# Fitting a helical minibinder to a single-stranded DNA-binding protein

The surface we are covering is a patch of beta strands, largely hydrophobic, bordered by a helix and by loops near both ends of the chain. It belongs to a single-stranded DNA-binding protein from Bacteroidota.

Our target: MHSLKNTVLLIGNLGKDPELKKLDGGNSVAKFSLATNETYKNAKGEKVTSTQWHNCILWGKTAELANTWLKKGKEIAARGKVTYSTYEDKDGKVRYTTEIVIDEFTMLGPKPAN

Our starting binder, 66 residues long: MDEQEPPDRVQYEIVKAKIQEIKRKVEEAMRRYPDEDDAEVQREFRRFLKWLREAEREFEREADRD

Structure prediction before any mutation:
């Protein structure tokens, strides 16, 4: 086991089909959003569902597998790490991003038909 | 100089139990892909399970240290 210093483990559902891109040099990148839900009881005893959306990025073989296997709504278990970065948009404005770099995932739920 | 205490045994046991729960879910999902044509999917399930078992052992070692 490598270090767990920056480790995220998520179970959730894809918000959209993965977007695969081939880069110069032959590496692949894929992106999708992942929804995680938490159900808890509020102070009144009512069940509340809180949904968090994670921006996921995958590299290389993992990206290719995601593009082949996953589509909107699929439930997965994923592990990876959180990253924080900035970029400048076309108007010169600095934007902040938080991304989950997924190292591995597995499919949950029923096997797709066919 | 800040002194940050490592998580105590109770915290490690809670995380270990959660890892075990996720491991069971992944194992159940793997059973849905039994065919020879699912070989690549099966390899990825086994890889993910291997990581979970290693993480479980790491938290077991930390829990034993107190």
């Amino acid at each position: 086991m490598h270090s767990l210093k920056n480790t995220v483990l998520l179970i959730g559902n894809l918000g959209k089909d993965p977007e695969l891109k081939k880069l110069d040099g032959g590496n692949s990148v894929a992106k999708f959003s992942l929804a995680t839900n938490e159900t808890y009881k509020n102070a009144k005893g009512e069940k509340v569902t809180s949904t968090q959306w994670h921006n996921c990025i995958l590299w290389g073989k993992t990206a290719e597998l995601a593009n082949t296997w996953l589509k909107k709504g699929k439930e997965i278990a994923a592990r990876g790490k959180v990253t924080y970065s900035t970029y400048e948009d076309k108007d010169g404005k600095v934007r902040y991003t938080t991304e989950i770099v997924i190292d591995e995932f597995t499919m949950l739920g029923p096997k797709p038909a066919n | 100089m800040d002194e940050q205490e490592p998580p105590d045994r109770v915290q490690y046991e809670i995380v270990k139990a959660k890892i075990q729960e996720i491991k069971r879910k992944v194992e159940e999902a793997m059973r849905r892909y039994p065919d020879e044509d699912d070989a690549e999917v099966q390899r990825e399930f086994r890889r993910f399970l291997k990581w979970l078992r290693e993480a479980e052992r790491e938290f077991e070692r930390e829990a034993d240290r107190d």

Two binder helices, joined by a loop, lie across this patch. Each round mutates the parent, meaning the best design so far. Every structure and outcome here reflects how a prediction model sees the interface, and none is a laboratory measurement.

## The strands and their borders

Round 1 combines p.Arg32Lys, p.Asp38Glu, p.Phe48Ala and p.Glu54Val. The binder's Phe48 nestles among target strand residues, including Leu9, Ala77 and Phe105; the others touch target Gly109, Lys111 and Met1, respectively. Predicted affinity is much lower. No reliable placement emerges, and losing the large ring is a plausible cause.

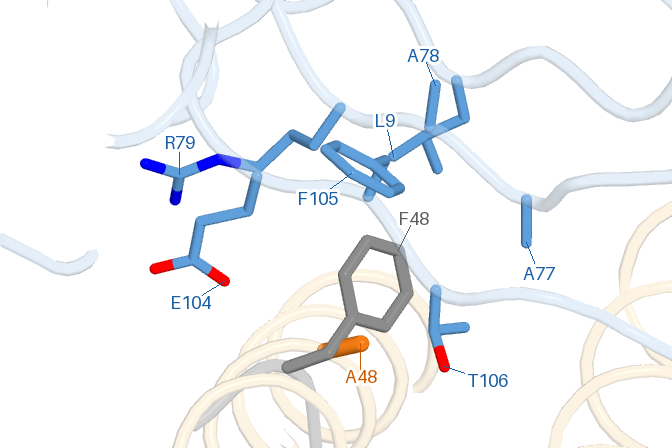
p.Phe48Ala, with the old side chain gray, the new one orange, and target residues including Leu9, Ala77 and Phe105 blue. Here and below, any dashes link polar atoms that lie close in one sampled model; the text follows the consensus of the predictions, so the two can differ.

Round 2 brings p.Ala29Trp, p.Asp38Tyr, p.Arg47His and p.Trp51Leu. The first three sites meet target Leu108, Lys111 and Glu104, while the tryptophan covers the target's N-terminal stretch and Arg79. This variant is predicted to bind far more weakly. Its position is uncertain, but crowding at 29 or lost coverage at 51 could contribute.

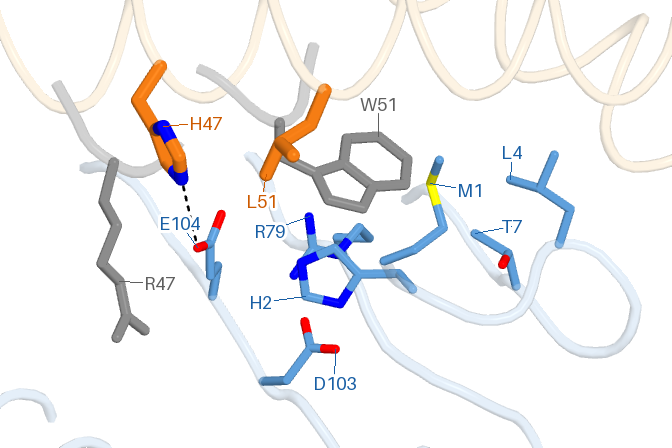
p.Trp51Leu and p.Arg47His near target Leu4, Arg79 and Glu104.

Round 3 introduces p.Lys18His, p.Ile22Val, p.Tyr33His and p.Glu44Met. The lysine has no steady partner; the isoleucine touches target Leu9, the tyrosine Met107 and Lys111, and the glutamate Leu65 and Trp69. The set is predicted to strengthen binding, and all four mutations carry forward.

The binder's His18 now hydrogen-bonds to the backbone of target Leu9, Val22 adds target Ile11, and Met44 settles against target Leu65, Phe105 and Met107. His33 holds no steady contact. Methionine probably suits that greasy patch better than a carboxylate, though we cannot separate its contribution.

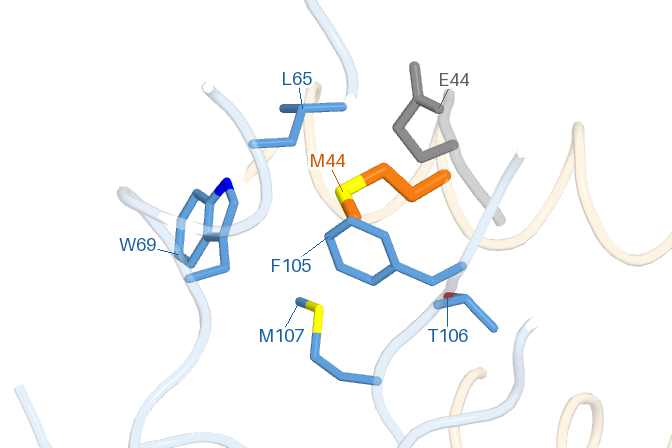
p.Glu44Met among target Leu65, Trp69, Phe105 and Met107.

Round 4 makes p.Ala29Ile, p.Asp37Ile, p.Phe45Leu and p.Glu58Gln. The aspartate lacks a regular partner; the others touch target Leu108, Thr106 and Leu4. We expect a much weaker binder. The model cannot place it convincingly; perhaps a branched side chain is too bulky at 29.

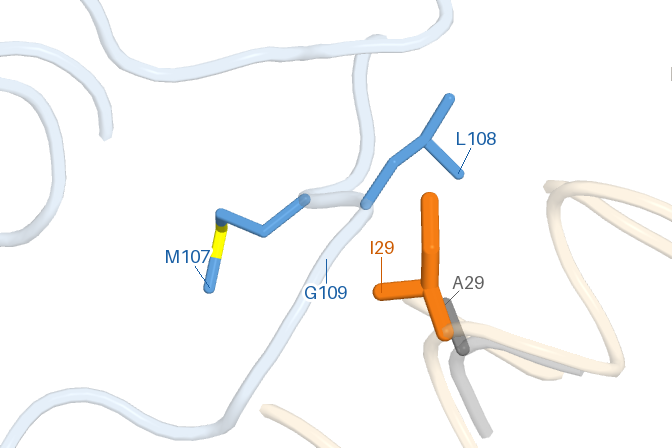
p.Ala29Ile beside target Leu108, overlaid on the parent's pose.

In round 5 we have p.Ala29Phe, p.Pro34Ala, p.Glu40Leu and p.Phe48Trp. The alanine faces target Leu108, the proline has no stable contact, the glutamate hydrogen-bonds to target Trp69, and the phenylalanine sits on the strands. Together these mutations are predicted to destabilize the complex greatly. Without a trustworthy structure, we can only suspect that the larger side chains overfill their sites.

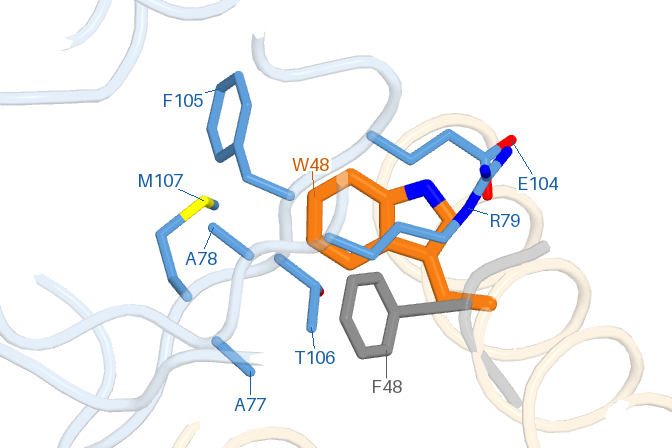
p.Phe48Trp near target Ala77, Arg79 and Phe105, overlaid on the parent's pose.

Round 6 tries p.His18Leu, p.His33Gln, p.Arg47Tyr and p.Trp51Gln. The binder's His18 bonds to target Leu9, His33 is unengaged, Arg47 pairs with target Glu104, and Trp51 covers target Leu4, Thr7, Leu9 and Arg79. Predicted affinity falls steeply. The geometry is unresolved, though giving up both a hydrogen-bonding side chain and a broad ring seems costly.

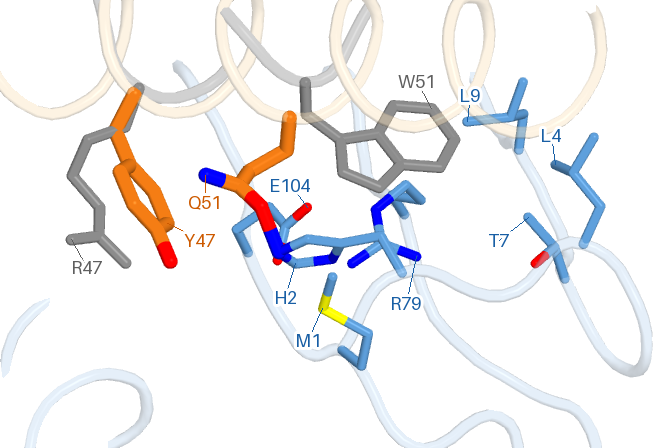
p.Trp51Gln and p.Arg47Tyr near target Leu4, Arg79 and Glu104.

Round 7 carries p.Pro34Ile, p.Glu40Ser, p.Phe48Pro and p.Ala55Pro. These replace the loop proline, the partner of target Trp69, the ring on the strands, and an alanine grazing target Met1 and Leu4. Binding is predicted to weaken sharply. No clear arrangement appears; prolines, lacking a backbone amide hydrogen, may disrupt the body of the second helix.

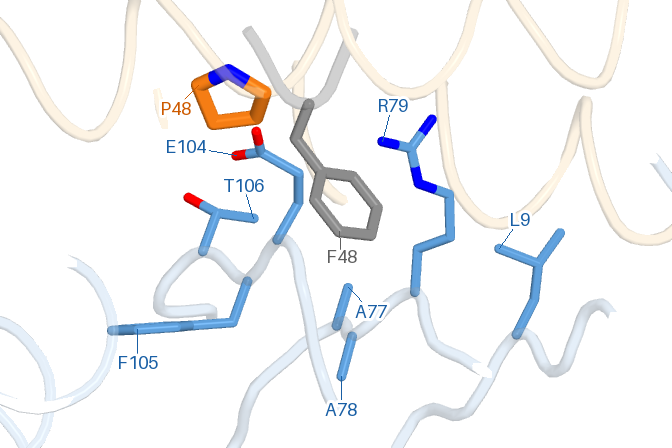
p.Phe48Pro facing target Leu9, Ala77 and Phe105.

Round 8 tests p.Ile19Phe, p.Ala29Leu, p.Asp38Thr and p.Glu54Met. The isoleucine brushes target Leu9, and the others rest against target Leu108, Trp69 and Met1. This is expected to be a far weaker binder. Its contacts are unknown, but enlarging the binder's Ala29 is a recurring suspect.

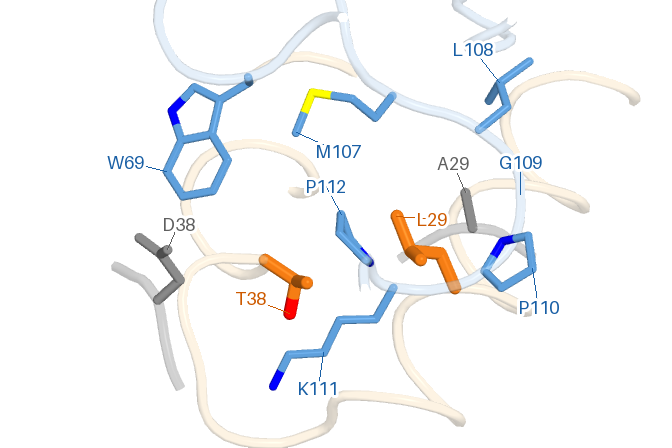
p.Ala29Leu and p.Asp38Thr near target Leu108 and Trp69, overlaid on the parent's pose.

Round 9 groups p.Val22Thr, p.Glu40Ala, p.Phe48Trp and p.Trp51Phe. The valine touches target Leu9 and Ile11, the glutamate Leu65 and Trp69, and both rings Leu9 and Arg79. Predicted affinity is again much lower. No dependable pose results, suggesting that ring shape may matter beyond simply being aromatic.

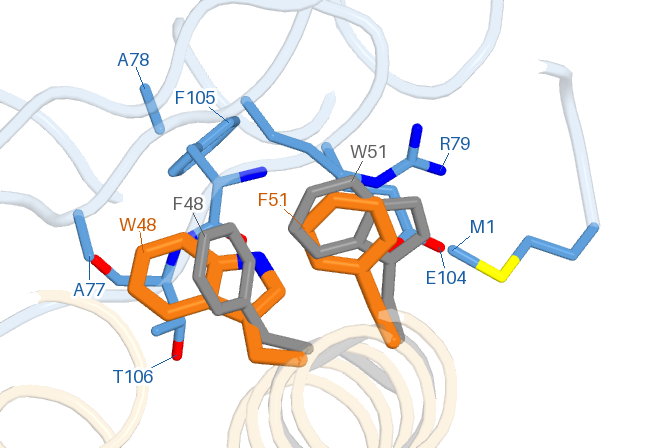
p.Phe48Trp and p.Trp51Phe near target Arg79 and Phe105, overlaid on the parent's pose.

## The target's helix and charged strand residues

Round 10 applies p.Arg32Ala, p.Pro34Glu, p.Met44Glu and p.Arg47Lys. In the parent, Arg32 skims target Gly109, Pro34 is unengaged, Met44 occupies the hydrophobic patch, and Arg47 forms a salt bridge with target Glu104. The variant is predicted to bind more weakly.

Its Ala32 reaches target Pro110, but Lys47 makes no salt bridge. Its Glu44 trades target Phe105 and Met107 for Trp69 and lies near target Glu104. Charge repulsion and poorer packing would fit what we see in round 3.

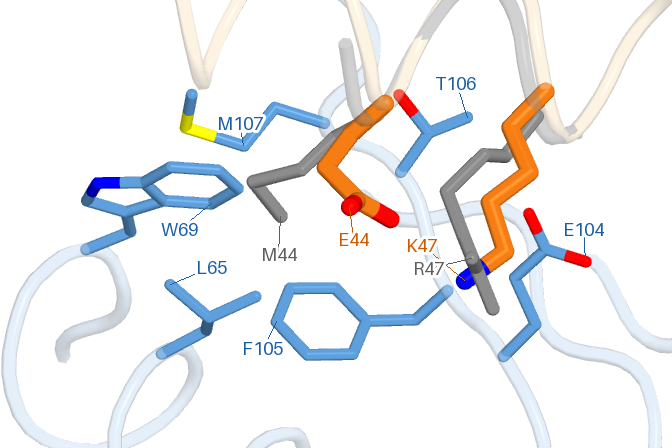
p.Met44Glu and p.Arg47Lys near target Leu65, Trp69 and Glu104.

Round 11 combines p.Ile19Val, p.Lys25Ala, p.Phe45Met and p.Trp51Glu. The isoleucine grazes target Leu9, the lysine lies along Ile11 and Leu108, the phenylalanine meets Thr106, and the tryptophan spans Leu4 and Arg79. The set is predicted to destabilize the complex severely.

The new Met45 makes a backbone hydrogen bond with target Thr106, while Ala25 hardly reaches its former partners. Glu51 pairs with target Arg79 but also approaches the like-charged Glu104. That salt bridge apparently cannot repay the lost packing.

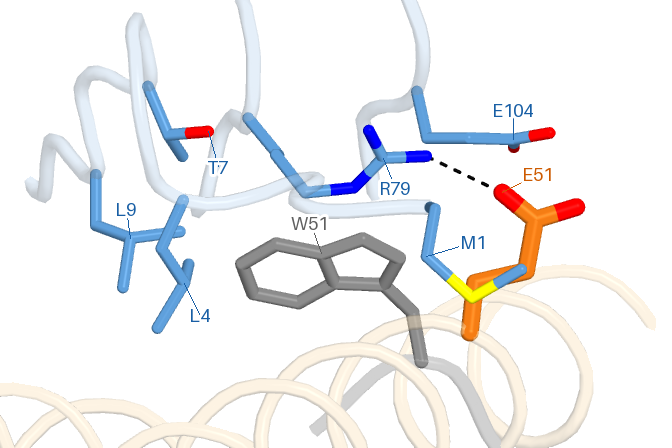
p.Trp51Glu near target Leu4, Arg79 and Glu104.

## The connecting loop and its flanking helices

Round 12 brings p.Pro34Arg, p.Asp37Leu, p.Asp38Gln and p.Glu58Trp. Only the latter two sites have steady contacts, with target Trp69 and Leu4. We expect much weaker binding. The model settles on no reliable placement, and the contacts offer no clear explanation.

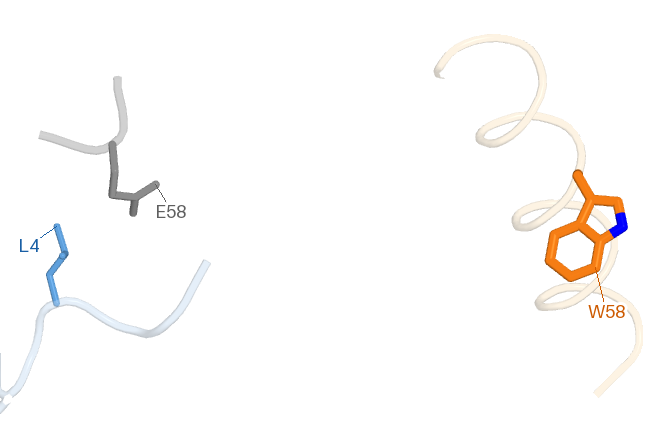
p.Glu58Trp beside target Leu4, overlaid on the parent's pose.

Round 13 makes p.Asp38Phe, p.Phe45Glu, p.Arg47Tyr and p.Glu54Ile, at sites touching target Trp69, Thr106, Glu104 and Met1. Predicted affinity is far lower. The binder sits differently: Phe38 meets target Leu108, Tyr47 meets target Leu4 and Arg79, and Glu45 only brushes target Leu9. A carboxylate against the strands may disfavor the earlier arrangement.

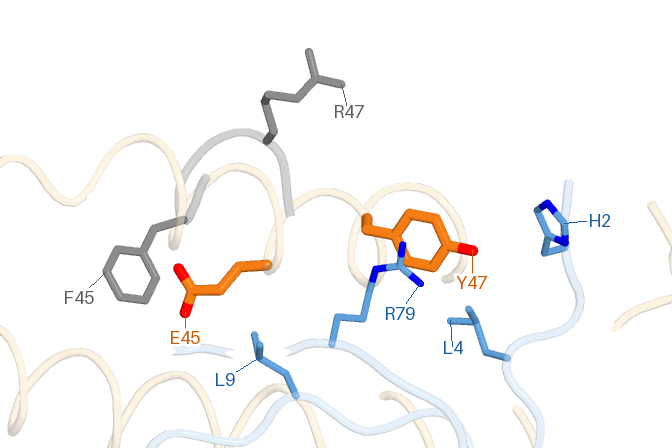
p.Arg47Tyr and p.Phe45Glu near target Leu4, Leu9 and Arg79, with the parent overlaid on the new pose.

Round 14 introduces p.Ile19Leu, p.Lys25His, p.Val41Leu and p.Glu58His. On the target, the isoleucine skims Leu9, the lysine touches Ile11 and Leu108, the valine Trp69 and Met107, and the glutamate Leu4. These mutations are predicted to weaken binding greatly.

The binder's Leu41 and His58 keep those partners, but His25 loses target Ile11, and the hydrogen bonds to target Leu9 and Trp69 disappear. A loosened first helix might explain part of the drop.

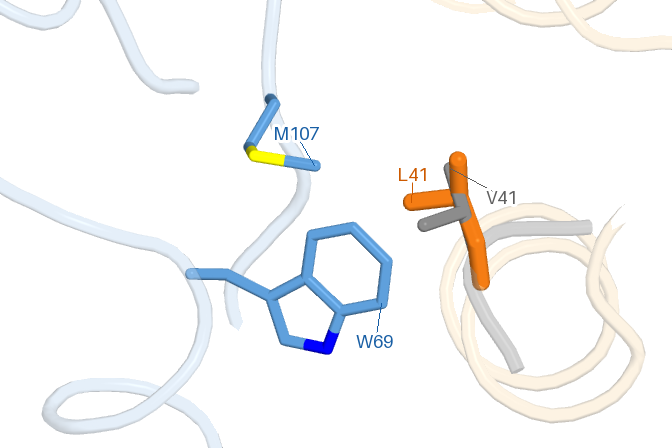
p.Val41Leu against target Trp69 and Met107.

Round 15 tries p.Val26Phe, p.Arg32Val, p.Arg47Tyr and p.Glu54Asp. The old residues touch target Thr106, Gly109 (faintly), Glu104 and Met1. The variant is predicted to bind much more weakly. Its placement is unreliable, so crowding by the new ring at 26 remains a guess.

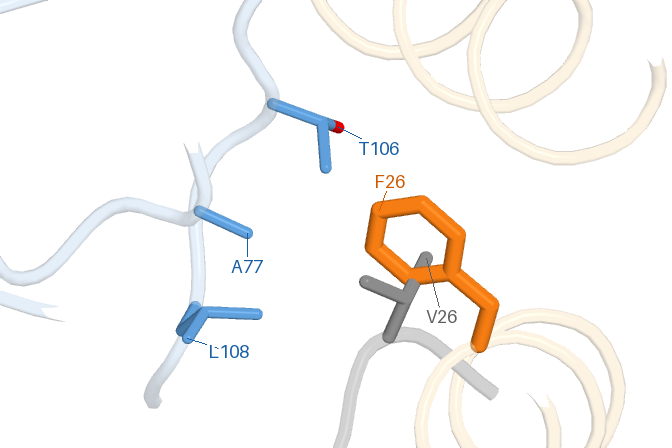
p.Val26Phe near target Ala77, Thr106 and Leu108, overlaid on the parent's pose.

Round 16 carries p.Glu40Phe, p.Arg47Asn, p.Trp51Tyr and p.Glu58Leu, replacing partners of target Trp69, Glu104, Arg79 and Leu4. A far weaker binder is expected. We get no credible pose; a smaller ring at 51 and the loss of polar partners could both matter.

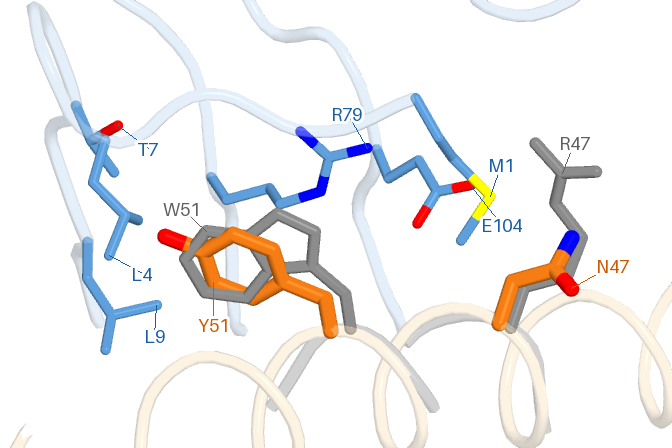
p.Trp51Tyr and p.Arg47Asn near target Leu4, Arg79 and Glu104.

Round 17 tests p.Pro34Ala, p.Val41Pro, p.Phe45Arg and p.Glu54Arg. The old proline has no steady partner; the valine touches target Trp69 and Met107, the phenylalanine Thr106, and the glutamate Met1. The set is predicted to stabilize the complex, and all four mutations stay.

The binder's Pro41 keeps the valine's contacts, probably tolerated because it sits near the start of its helix. Arg45 makes a backbone hydrogen bond with target Thr106 and also bonds to the backbone of target Met107. Binder Arg32 and His33 both bond to the backbone of target Gly109, while Ala34 and Arg54 have no steady partners. The new bonds plausibly outweigh the losses, which include the salt bridge to target Glu104, but no single mutation can claim the gain.

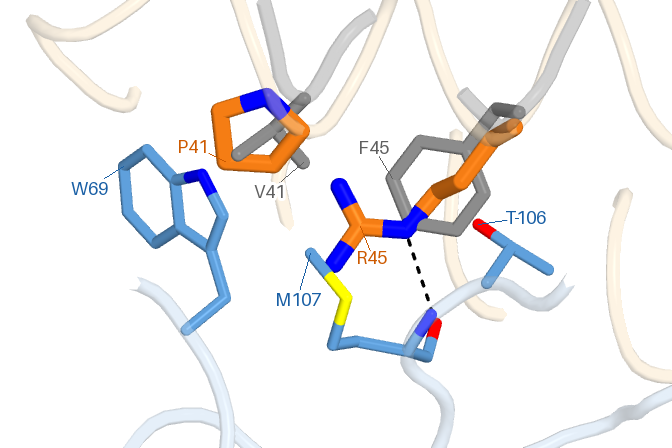
p.Val41Pro and p.Phe45Arg against target Trp69, Thr106 and Met107.

## The whole interface

The best design combines rounds 3 and 17 and is predicted to bind far more tightly than the start, with a confidently modelled interface.

Its sequence: MDEQEPPDRVQYEIVKAHIQEVKRKVEEAMRRHADEDDAEPQRMRRRFLKWLRRAEREFEREADRD

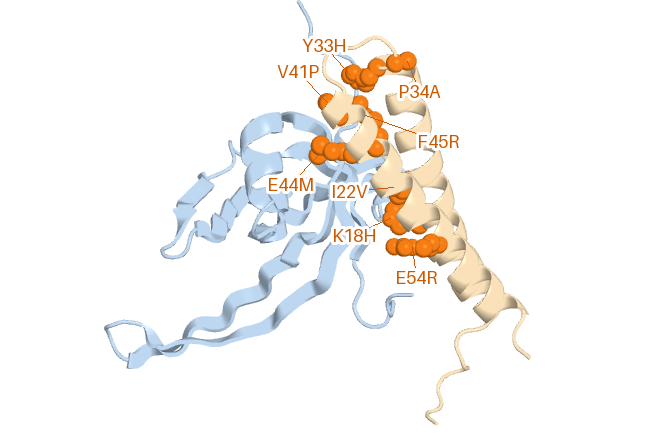
The final complex, with the target pale blue, the binder pale orange, and side chains that differ from the start as orange spheres.

So what does this target want? Since mutations always come in groups, our answer is an inference. The predictions favor a hydrophobic center on the binder: Phe48 on the strands, Trp51 over target Leu4 and Arg79, and Met44 against target Leu65, Phe105 and Met107. They favor compact side chains at binder positions 22, 26, 29 and 41, with long ones at 25 and 47 to reach target Ile11 and Glu104. Around these, they favor hydrogen bonds to the target's backbone from His18, Arg32, His33 and Arg45.

They disfavor replacing either central ring, adding bulk at 26 or 29, placing acidic residues at 44, 45 or 51, and putting proline deep within the second helix.